# Varying an antibody Fv against a MarR family regulator

The starting design was an antibody Fv set against a mostly helical surface of its target, a MarR family transcriptional regulator. Every structure and shift in binding described here came from computation, not experiment.

Target sequence: MRSPTDARLAVLRELARDHVGDITTRMVQQLYVSKFGPGDWHDKARQDLAQLTGEGLLICDDTDPGRRVHRFNHAKGGHVHG

Starting design: VH: QVQLQESGPGLVKPSETLSLTCTVSGFSMDTNDWHWVRQAPGKGLEWLGVIYAIGATVYNTPFTSRLTISVDTSKNQFSLKLSSVTAADTAVYYCARSLLTYLQHWGQGTLVTVSS VL: EIVLTQSPDFQSVTPKEKVTITCRASQSVSGYLHWYQQKPDQSPKLLIKHASVLVSGIPSRFSGSGSGTDFTLTINSLEAEDAATYYCQQLNLQRVTFGQGTKLEIK

The two are predicted to dock like this:
């Protein structure tokens, strides 16, 4: 059985590989509500996105103030396999 | 190559328990969510329930008193038990896999007939 | 519980026609709406994920649009092989719902 954090990260890694385009905190919050039920997911979504950015799976683009987005890092693809 | 395969009896008597197994290959059981969906003859798709990678089970409301979904990771299998069946439970039963919010892989389906 | 209502239930169509199928959700699904094709005696096959993203290998004549509660599947130039039943699907609060289906037949 996965820990709650491991379960969230597994879902987020799959979203990162599957999604075309920008990934926002709001998008991740909505996915967590869908998969894990109601909850306050904002901080966890930010932490999980930051973790995958730190691992190099995502690239963070915060050049637009107030609109931080992430995208899959194609240079490091394939590091997370099931 | 088939990656999900339903198996079990094709004929079940009324009032008994319908029991099916889905054998999975090519995927880790603990990283995916495993669904059962059925389709009565000539009817639409009806979601029965899911066992999530974290171990939580969620059943469609009409089935909460009769349905059990379980996983056996050592056998790469998950199963369905539906108790107290009637003719209304006659359907093709599908197992399916998801990781995000859509059911990406499906078994071929197995017809279960409930009849005396 | 989110109810998905498709329209029409059934449509008889001519090849090369543009076909539009709608799916209305009783509550917002925020773009996590997916479309499946099911041919007779076959398992459902995922066509479109996240309202508008074609699955790899699906012909470009298929497209999807919509957000919130109103979603559309479009087949721009119907081919005979597209005769099938089409379902929309969502997952919210750990629960899956399918629409009732739209059956397309070829004249």
């Amino acid at each position: 059985m996965r820990s709650p954090t491991d379960a969230r990260l597994a879902v987020l890694r799959e979203l990162a590989r599957d999604h075309v385009g920008d990934i926002t905190t709001r998008m991740v919050q909505q996915l967590y509500v869908s998969k894990f039920g109601p909850g306050d997911w904002h901080d966890k979504a930010r932490q999980d996105l930051a973790q995958l950015t730190g691992e190099g799976l995502l690239i963070c683009d915060d050049t637009d103030p107030g609109r931080r987005v992430h995208r899959f890092n194609h240079a490091k693809g394939g590091h997370v396999h099931g | 190559q088939v990656q999900l395969q339903e198996s079990g009896p094709g004929l079940v008597k009324p009032s008994e328990t319908l029991s099916l197994t889905c054998t999975v290959s090519g995927f880790s059981m603990d990283t995916n969510d495993w669904h059962w969906v059925r389709q009565a003859p000539g009817k639409g798709l009806e979601w029965l329930g899911v066992i999530y990678a974290i171990g939580a089970t969620v059943y469609n409301t009409p089935f909460t008193s009769r349905l059990t979904i379980s996983v056996d990771t050592s056998k790469n299998q998950f199963s369905l038990k539906l108790s107290s069946v009637t003719a209304a439970d006659t359907a093709v039963y599908y197992c399916a896999r998801s990781l995000l919010t859509y059911l990406q892989h499906w078994g071929q389906g197995t017809l279960v007939t409930v009849s005396s | 519980e989110i109810v998905l209502t498709q329209s029409p239930d059934f449509q008889s169509v001519t090849p090369k026609e543009k076909v539009t199928i709608t799916c209305r959700a009783s509550q917002s699904v925020s773009g996590y709406l997916h479309w499946y094709q099911q041919k007779p005696d076959q398992s459902p096959k995922l066509l479109i994920k996240h309202a508008s993203v074609l699955v790899s290998g699906i012909p470009s004549r298929f497209s999807g649009s919509g957000s919130g509660t109103d979603f559309t599947l479009t087949i721009n130039s119907l081919e005979a092989e597209d005769a099938a039943t089409y379902y929309c699907q969502q997952l919210n609060l750990q629960r899956v719902t399918f629409g009732q289906g739209t059956k397309l037949e070829i004249k």

The prefixes H: and L: mark the binder's heavy and light chains, and unprefixed residues belong to the target. Numbering runs sequentially along each chain.

At the start, target Lys35 formed a salt bridge with H:Asp33 and hydrogen bonds with the backbones of H:Leu99 and H:Leu100 in CDR-H3. That loop lay along the helix from Val11 to Asp18, where Asp18 met H:Tyr102 and L:Lys49. CDR-L3 covered Ser34 through Pro38, L:Tyr32 rested against Gln30 and Leu31, and CDR-H1 reached Arg2.

## 1. H:Ile54Arg/L:Gln94Gly

Predicted affinity was lower for H:Ile54Arg/L:Gln94Gly than for the start, which remained the running best. H:Ile54 had only grazed the target's N-terminus, whereas L:Gln94 had hydrogen-bonded to the backbones of Ser34 and Lys35 and lain against Lys35, Phe36 and Gly37. The mutant could not be placed reliably, and this pair alone could not show which change was responsible.

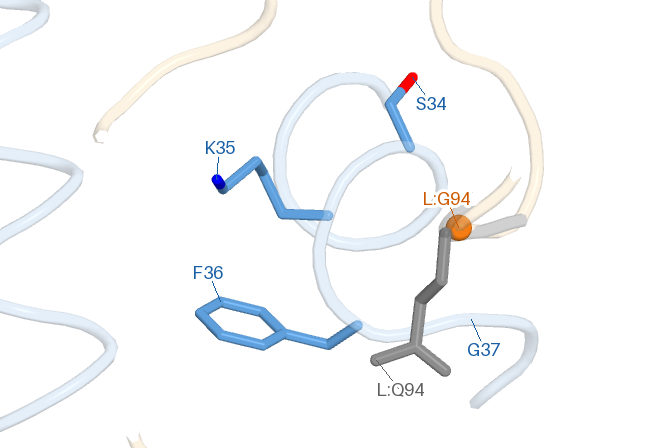
L:Gln94Gly beside Ser34 through Gly37, with the old side chain gray, the new residue orange and target residues blue. The close-ups each come from a single predicted structure, whose polar contacts are dashed; the discussion ignores those that don't recur across predictions.

## 2. H:Ala53Met

H:Ala53Met gave far higher predicted affinity and became the running best. Alanine at this CDR-H2 position had scarcely reached Arg2. Methionine packed against Arg2 and Ala7 and made a backbone-to-backbone hydrogen bond with Arg2, although H:Thr31 lost its contact there. The longer, flexible side chain probably filled space that alanine left empty.

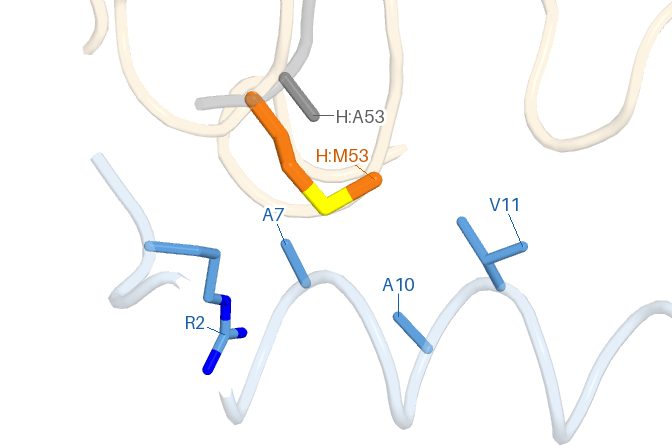
H:Ala53Met with target Arg2, Ala7, Ala10 and Val11.

## 3. H:Asp33Gly

With H:Asp33Gly, predicted affinity was lower. This CDR-H1 change removed the salt bridge to Lys35, and H:Asp30 and H:Met53 lost contacts with Arg2. New contacts, including a hydrogen bond from H:Asn32 to Glu14, apparently could not make up for depriving the lysine of its negative partner.

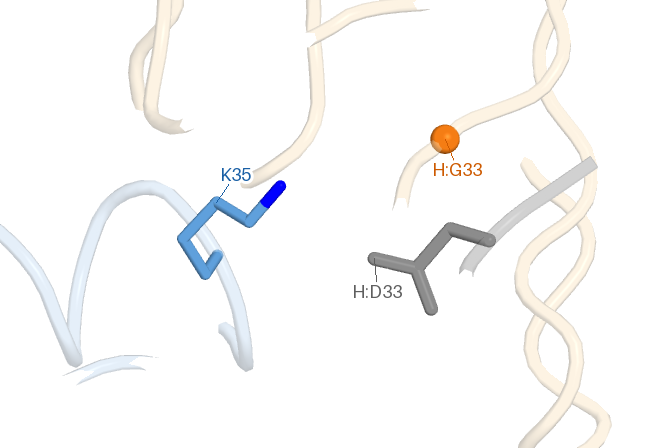
H:Asp33Gly next to target Lys35.

## 4. L:Lys49Thr

The framework change L:Lys49Thr left predicted affinity far lower. Lysine had lain against Asp18 and formed a salt bridge with it, which short, uncharged threonine cannot do. That loss was the likely cause, although the mutant yielded no trustworthy bound structure to confirm it.

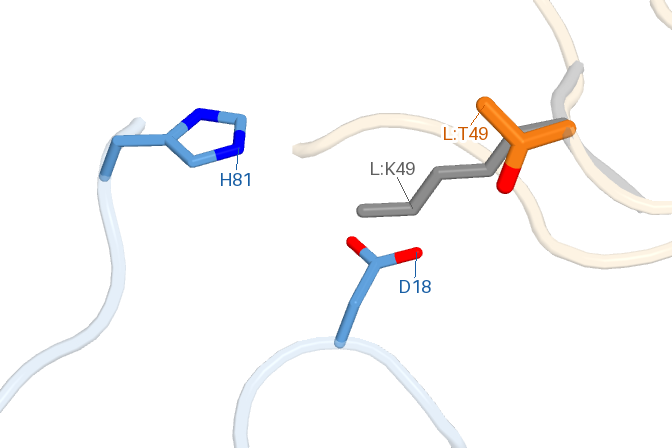
L:Lys49Thr laid onto the earlier design's pose, with target Asp18 and His81.

## 5. L:Gly31Ile/L:Tyr32Phe

Together, L:Gly31Ile/L:Tyr32Phe produced higher predicted affinity, and both CDR-L1 changes joined H:Met53 in the running best. Isoleucine brushed His19, where glycine had made no lasting contact. Phenylalanine kept the ring against Gln30 and Leu31 but gave up tyrosine's hydrogen bond to the Met27 backbone; L:His50 also lost one to Asp18. A more nonpolar loop may have suited this patch, though the pair did not reveal each change's share.

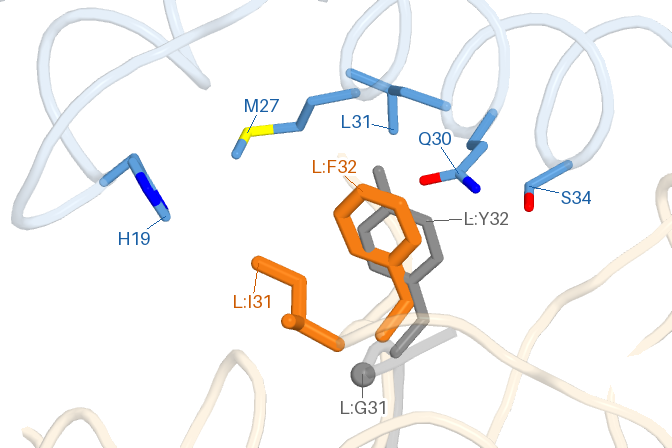
L:Gly31Ile/L:Tyr32Phe among target His19, Met27, Gln30, Leu31 and Ser34.

## 6. H:Leu99Phe/L:Ser30Asn

Predicted affinity barely moved with H:Leu99Phe/L:Ser30Asn, and neither change was kept. Phenylalanine extended leucine's packing from Glu14 to Ala10 and Val11, while asparagine traded serine's hydrogen bond to Gln30 for packing against Met27 and Gln30. Contacts lost elsewhere, at Arg2, Ser34 and Lys35, may have offset the gains.

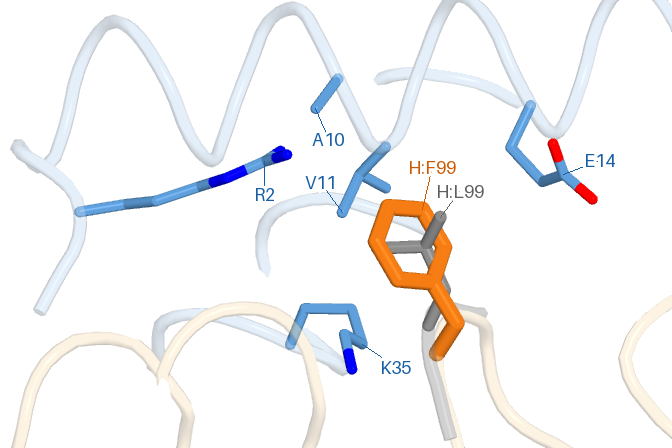
H:Leu99Phe with target Arg2, Ala10, Val11, Glu14 and Lys35.

## 7. H:Tyr52Leu/L:Ser56Arg

H:Tyr52Leu/L:Ser56Arg left predicted affinity about the same, so the running best stood. H:Tyr52 had only skimmed Lys35, and leucine made no consistent contact. Neither serine nor arginine engaged the target from L:56 in CDR-L2. Both positions seemed peripheral.

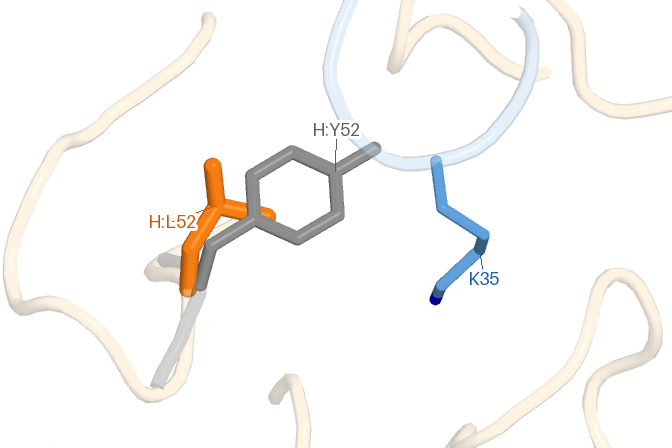
H:Tyr52Leu near target Lys35.

## 8. H:Met53Ser/L:Gln94Gly

Predicted affinity was far lower for H:Met53Ser/L:Gln94Gly. Both positions kept their backbone-to-backbone hydrogen bonds but lost what their side chains had supplied: packing against Arg2 and Ala7 for methionine, and for glutamine a hydrogen bond to the Lys35 backbone plus packing from Lys35 to Gly37. Backbone bonds alone appeared insufficient, though either change could have dominated.

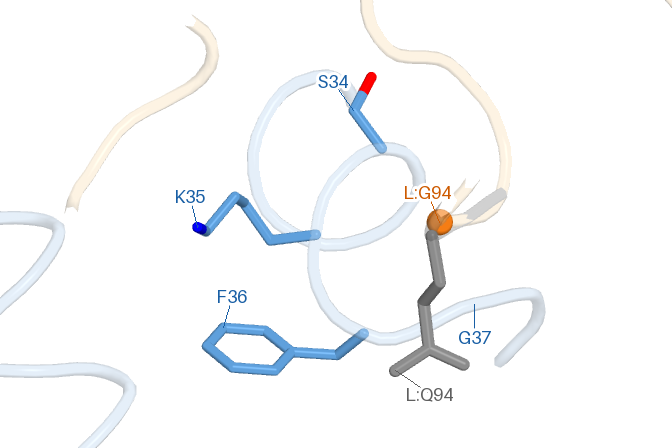
L:Gln94Gly with target Ser34, Lys35, Phe36 and Gly37.

## 9. H:Leu99Phe

On its own, H:Leu99Phe left predicted affinity essentially unchanged and was set aside. The ring again added Ala10 and Val11 to the Glu14 contact, and the backbone bond to Lys35 persisted. However, hydrogen bonds from H:Asp30 to Arg2 and L:Ser30 to Gln30 disappeared, suggesting an even exchange.

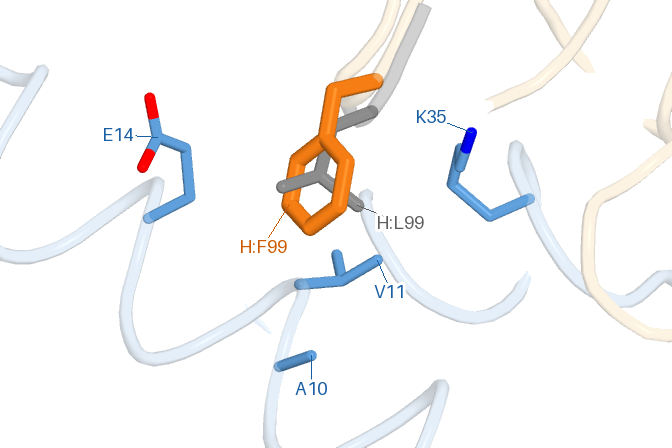
H:Leu99Phe beside target Ala10, Val11, Glu14 and Lys35.

## 10. H:Ile54Phe

The H:Ile54Phe mutant roughly matched the running best in predicted affinity and was not carried forward. Isoleucine's glancing contacts around the N-terminus gave way to packing against Ala7 and Phe36, while H:Thr101 lost its contact with Lys35. The added nonpolar contact brought no evident net benefit.

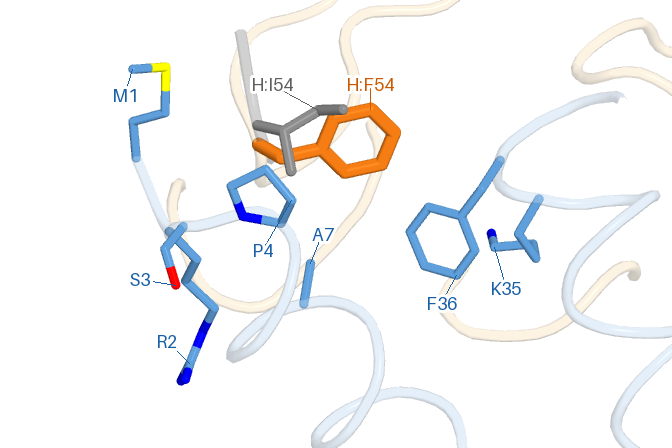
H:Ile54Phe with target Met1 through Pro4, Ala7, Lys35 and Phe36.

## 11. H:Leu99Phe/L:Phe32Tyr

H:Leu99Phe/L:Phe32Tyr had lower predicted affinity. H:Phe99 packed as before, and tyrosine regained its hydrogen bond to the Met27 backbone, while H:Asp30 and H:Met53 lost contacts with Arg2. Because H:Leu99Phe alone had been neutral, the comparison pointed to the restored hydroxyl. A polar group must shed water to enter an interface, and this one's hydrogen bond may not have repaid that cost.

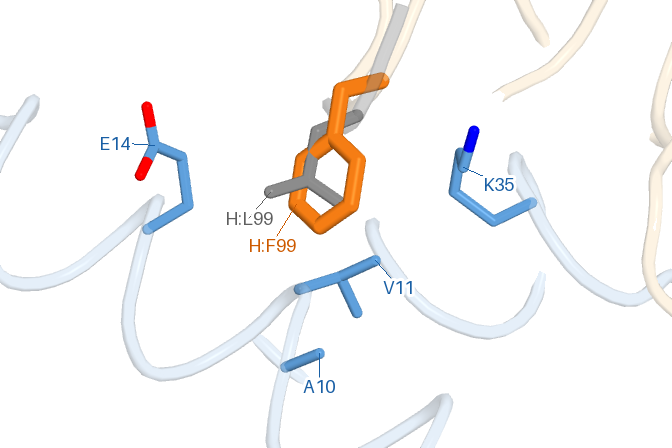
H:Leu99Phe among target Ala10, Val11, Glu14 and Lys35.

## 12. L:Phe32Tyr/L:Gln94Gly

With L:Phe32Tyr/L:Gln94Gly, predicted affinity came out far lower. Tyrosine again bonded to Met27, but glycine retained only the backbone bond to Ser34, and L:Asn92 lost its own hydrogen bond to that serine. The drop exceeded that of mutant 11, which also carried the tyrosine, suggesting that glutamine's contacts from Lys35 to Gly37 mattered.

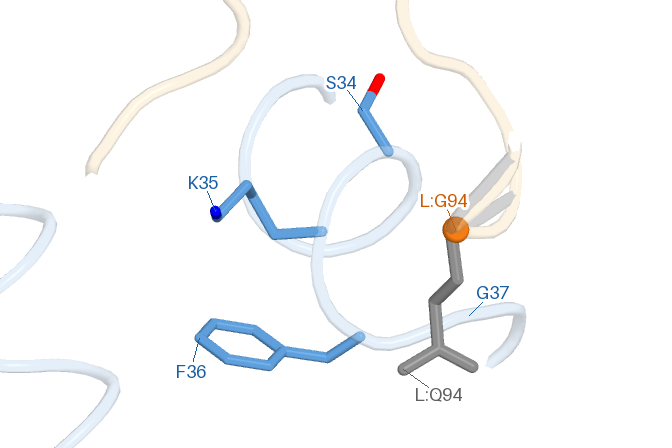
L:Gln94Gly alongside target Ser34 through Gly37.

## 13. L:Leu93Tyr

L:Leu93Tyr made little difference to predicted affinity and was not kept. Leucine had touched Gly37 and Pro38 and made a backbone bond to Ser34; tyrosine kept only Pro38 and added Val33. This CDR-L3 position seemed to accept either bulky side chain.

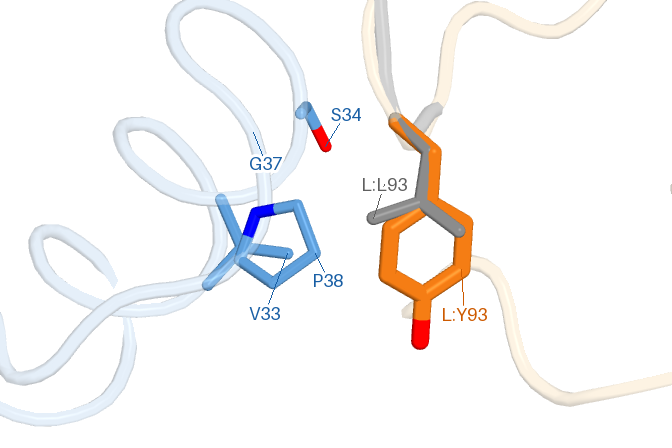
L:Leu93Tyr with target Val33, Ser34, Gly37 and Pro38.

## 14. H:Ile54Arg/H:Leu99Phe

Predicted affinity was higher for H:Ile54Arg/H:Leu99Phe, which became the running best. Arginine replaced isoleucine's faint contacts with a hydrogen bond to the Arg2 backbone, as H:Asp30 and H:Met53 let go of that residue. Phenylalanine covered Ala10, Val11 and Glu14, and L:Ile31 gained packing against Val20 and Met27.

Since H:Leu99Phe alone had been neutral, arginine probably supplied the gain, by itself or in cooperation with the ring. That also made L:Gln94Gly the likelier cause of the decline in mutant 1.

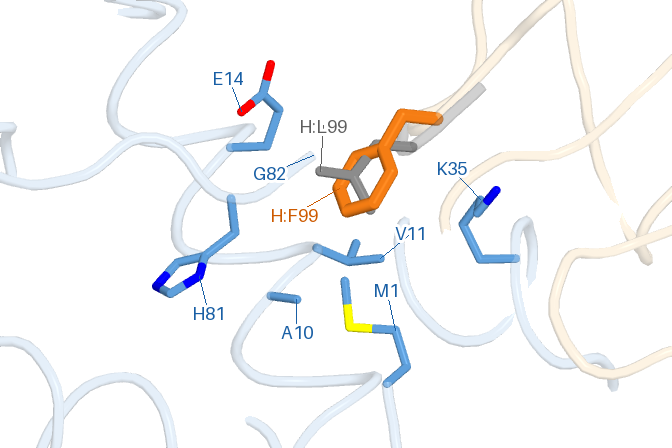
H:Leu99Phe with target residues including Ala10, Val11, Glu14 and Lys35.

## 15. H:Phe99Val/L:Gln94Asp

H:Phe99Val/L:Gln94Asp sent predicted affinity far lower. Valine touched only Glu14, losing Ala10, Val11 and the backbone bond to Lys35. Aspartate, shorter than glutamine and unable to donate a side-chain hydrogen bond, kept only the backbone bond to Ser34. Both changes withdrew contacts from Lys35, a plausible cause, but their effects could not be separated.

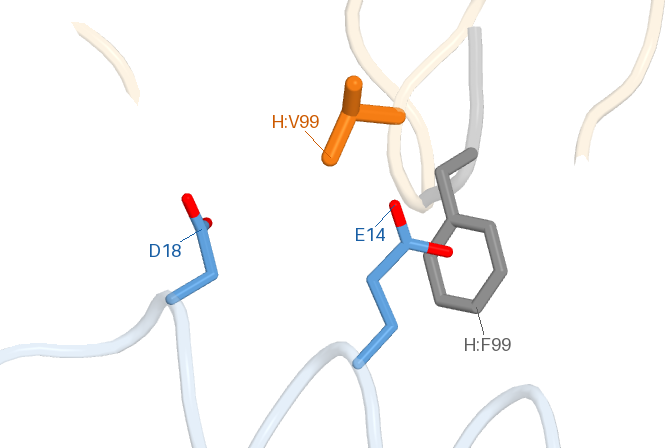
H:Phe99Val with target Glu14 and Asp18, the old binder laid onto the new pose.

## The overall best design

Mutant 14 was the best overall, with far higher predicted affinity than the start and a confidently modelled interface. It carried H:Ala53Met/H:Ile54Arg/H:Leu99Phe/L:Gly31Ile/L:Tyr32Phe.

Final design: VH: QVQLQESGPGLVKPSETLSLTCTVSGFSMDTNDWHWVRQAPGKGLEWLGVIYMRGATVYNTPFTSRLTISVDTSKNQFSLKLSSVTAADTAVYYCARSFLTYLQHWGQGTLVTVSS VL: EIVLTQSPDFQSVTPKEKVTITCRASQSVSIFLHWYQQKPDQSPKLLIKHASVLVSGIPSRFSGSGSGTDFTLTINSLEAEDAATYYCQQLNLQRVTFGQGTKLEIK

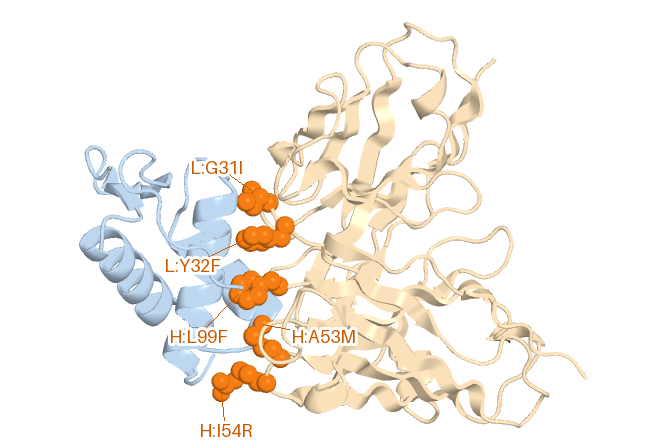
The final complex, with the target pale blue, the binder pale orange and side chains that differ from the start as orange spheres.

## What this target wants from a binder

The predictions favored opposite charges facing two target residues: H:Asp33 for Lys35, and the framework residue L:Lys49 for Asp18. They also favored glutamine at L:94, long enough to lie along Lys35 and Phe36 while donating a hydrogen bond to the target backbone. Every mutant that replaced it had lower predicted affinity, although each carried a second change.

Around those polar anchors, the predictions preferred nonpolar side chains: methionine over alanine at H:53, although its Arg2 contacts did not persist in the final model, and phenylalanine over tyrosine at L:32. L:Ile31 packed nearby but was never tested alone. Leucine and phenylalanine both suited H:99, and arginine at H:54 was favored alongside the latter. The changes tried at H:52, L:30, L:56 and L:93 mattered little.

The changes to avoid, by these predictions, were breaking either salt bridge, restoring the hydroxyl at L:32 and shortening L:94. Small side chains at H:53 and H:99 were also suspect.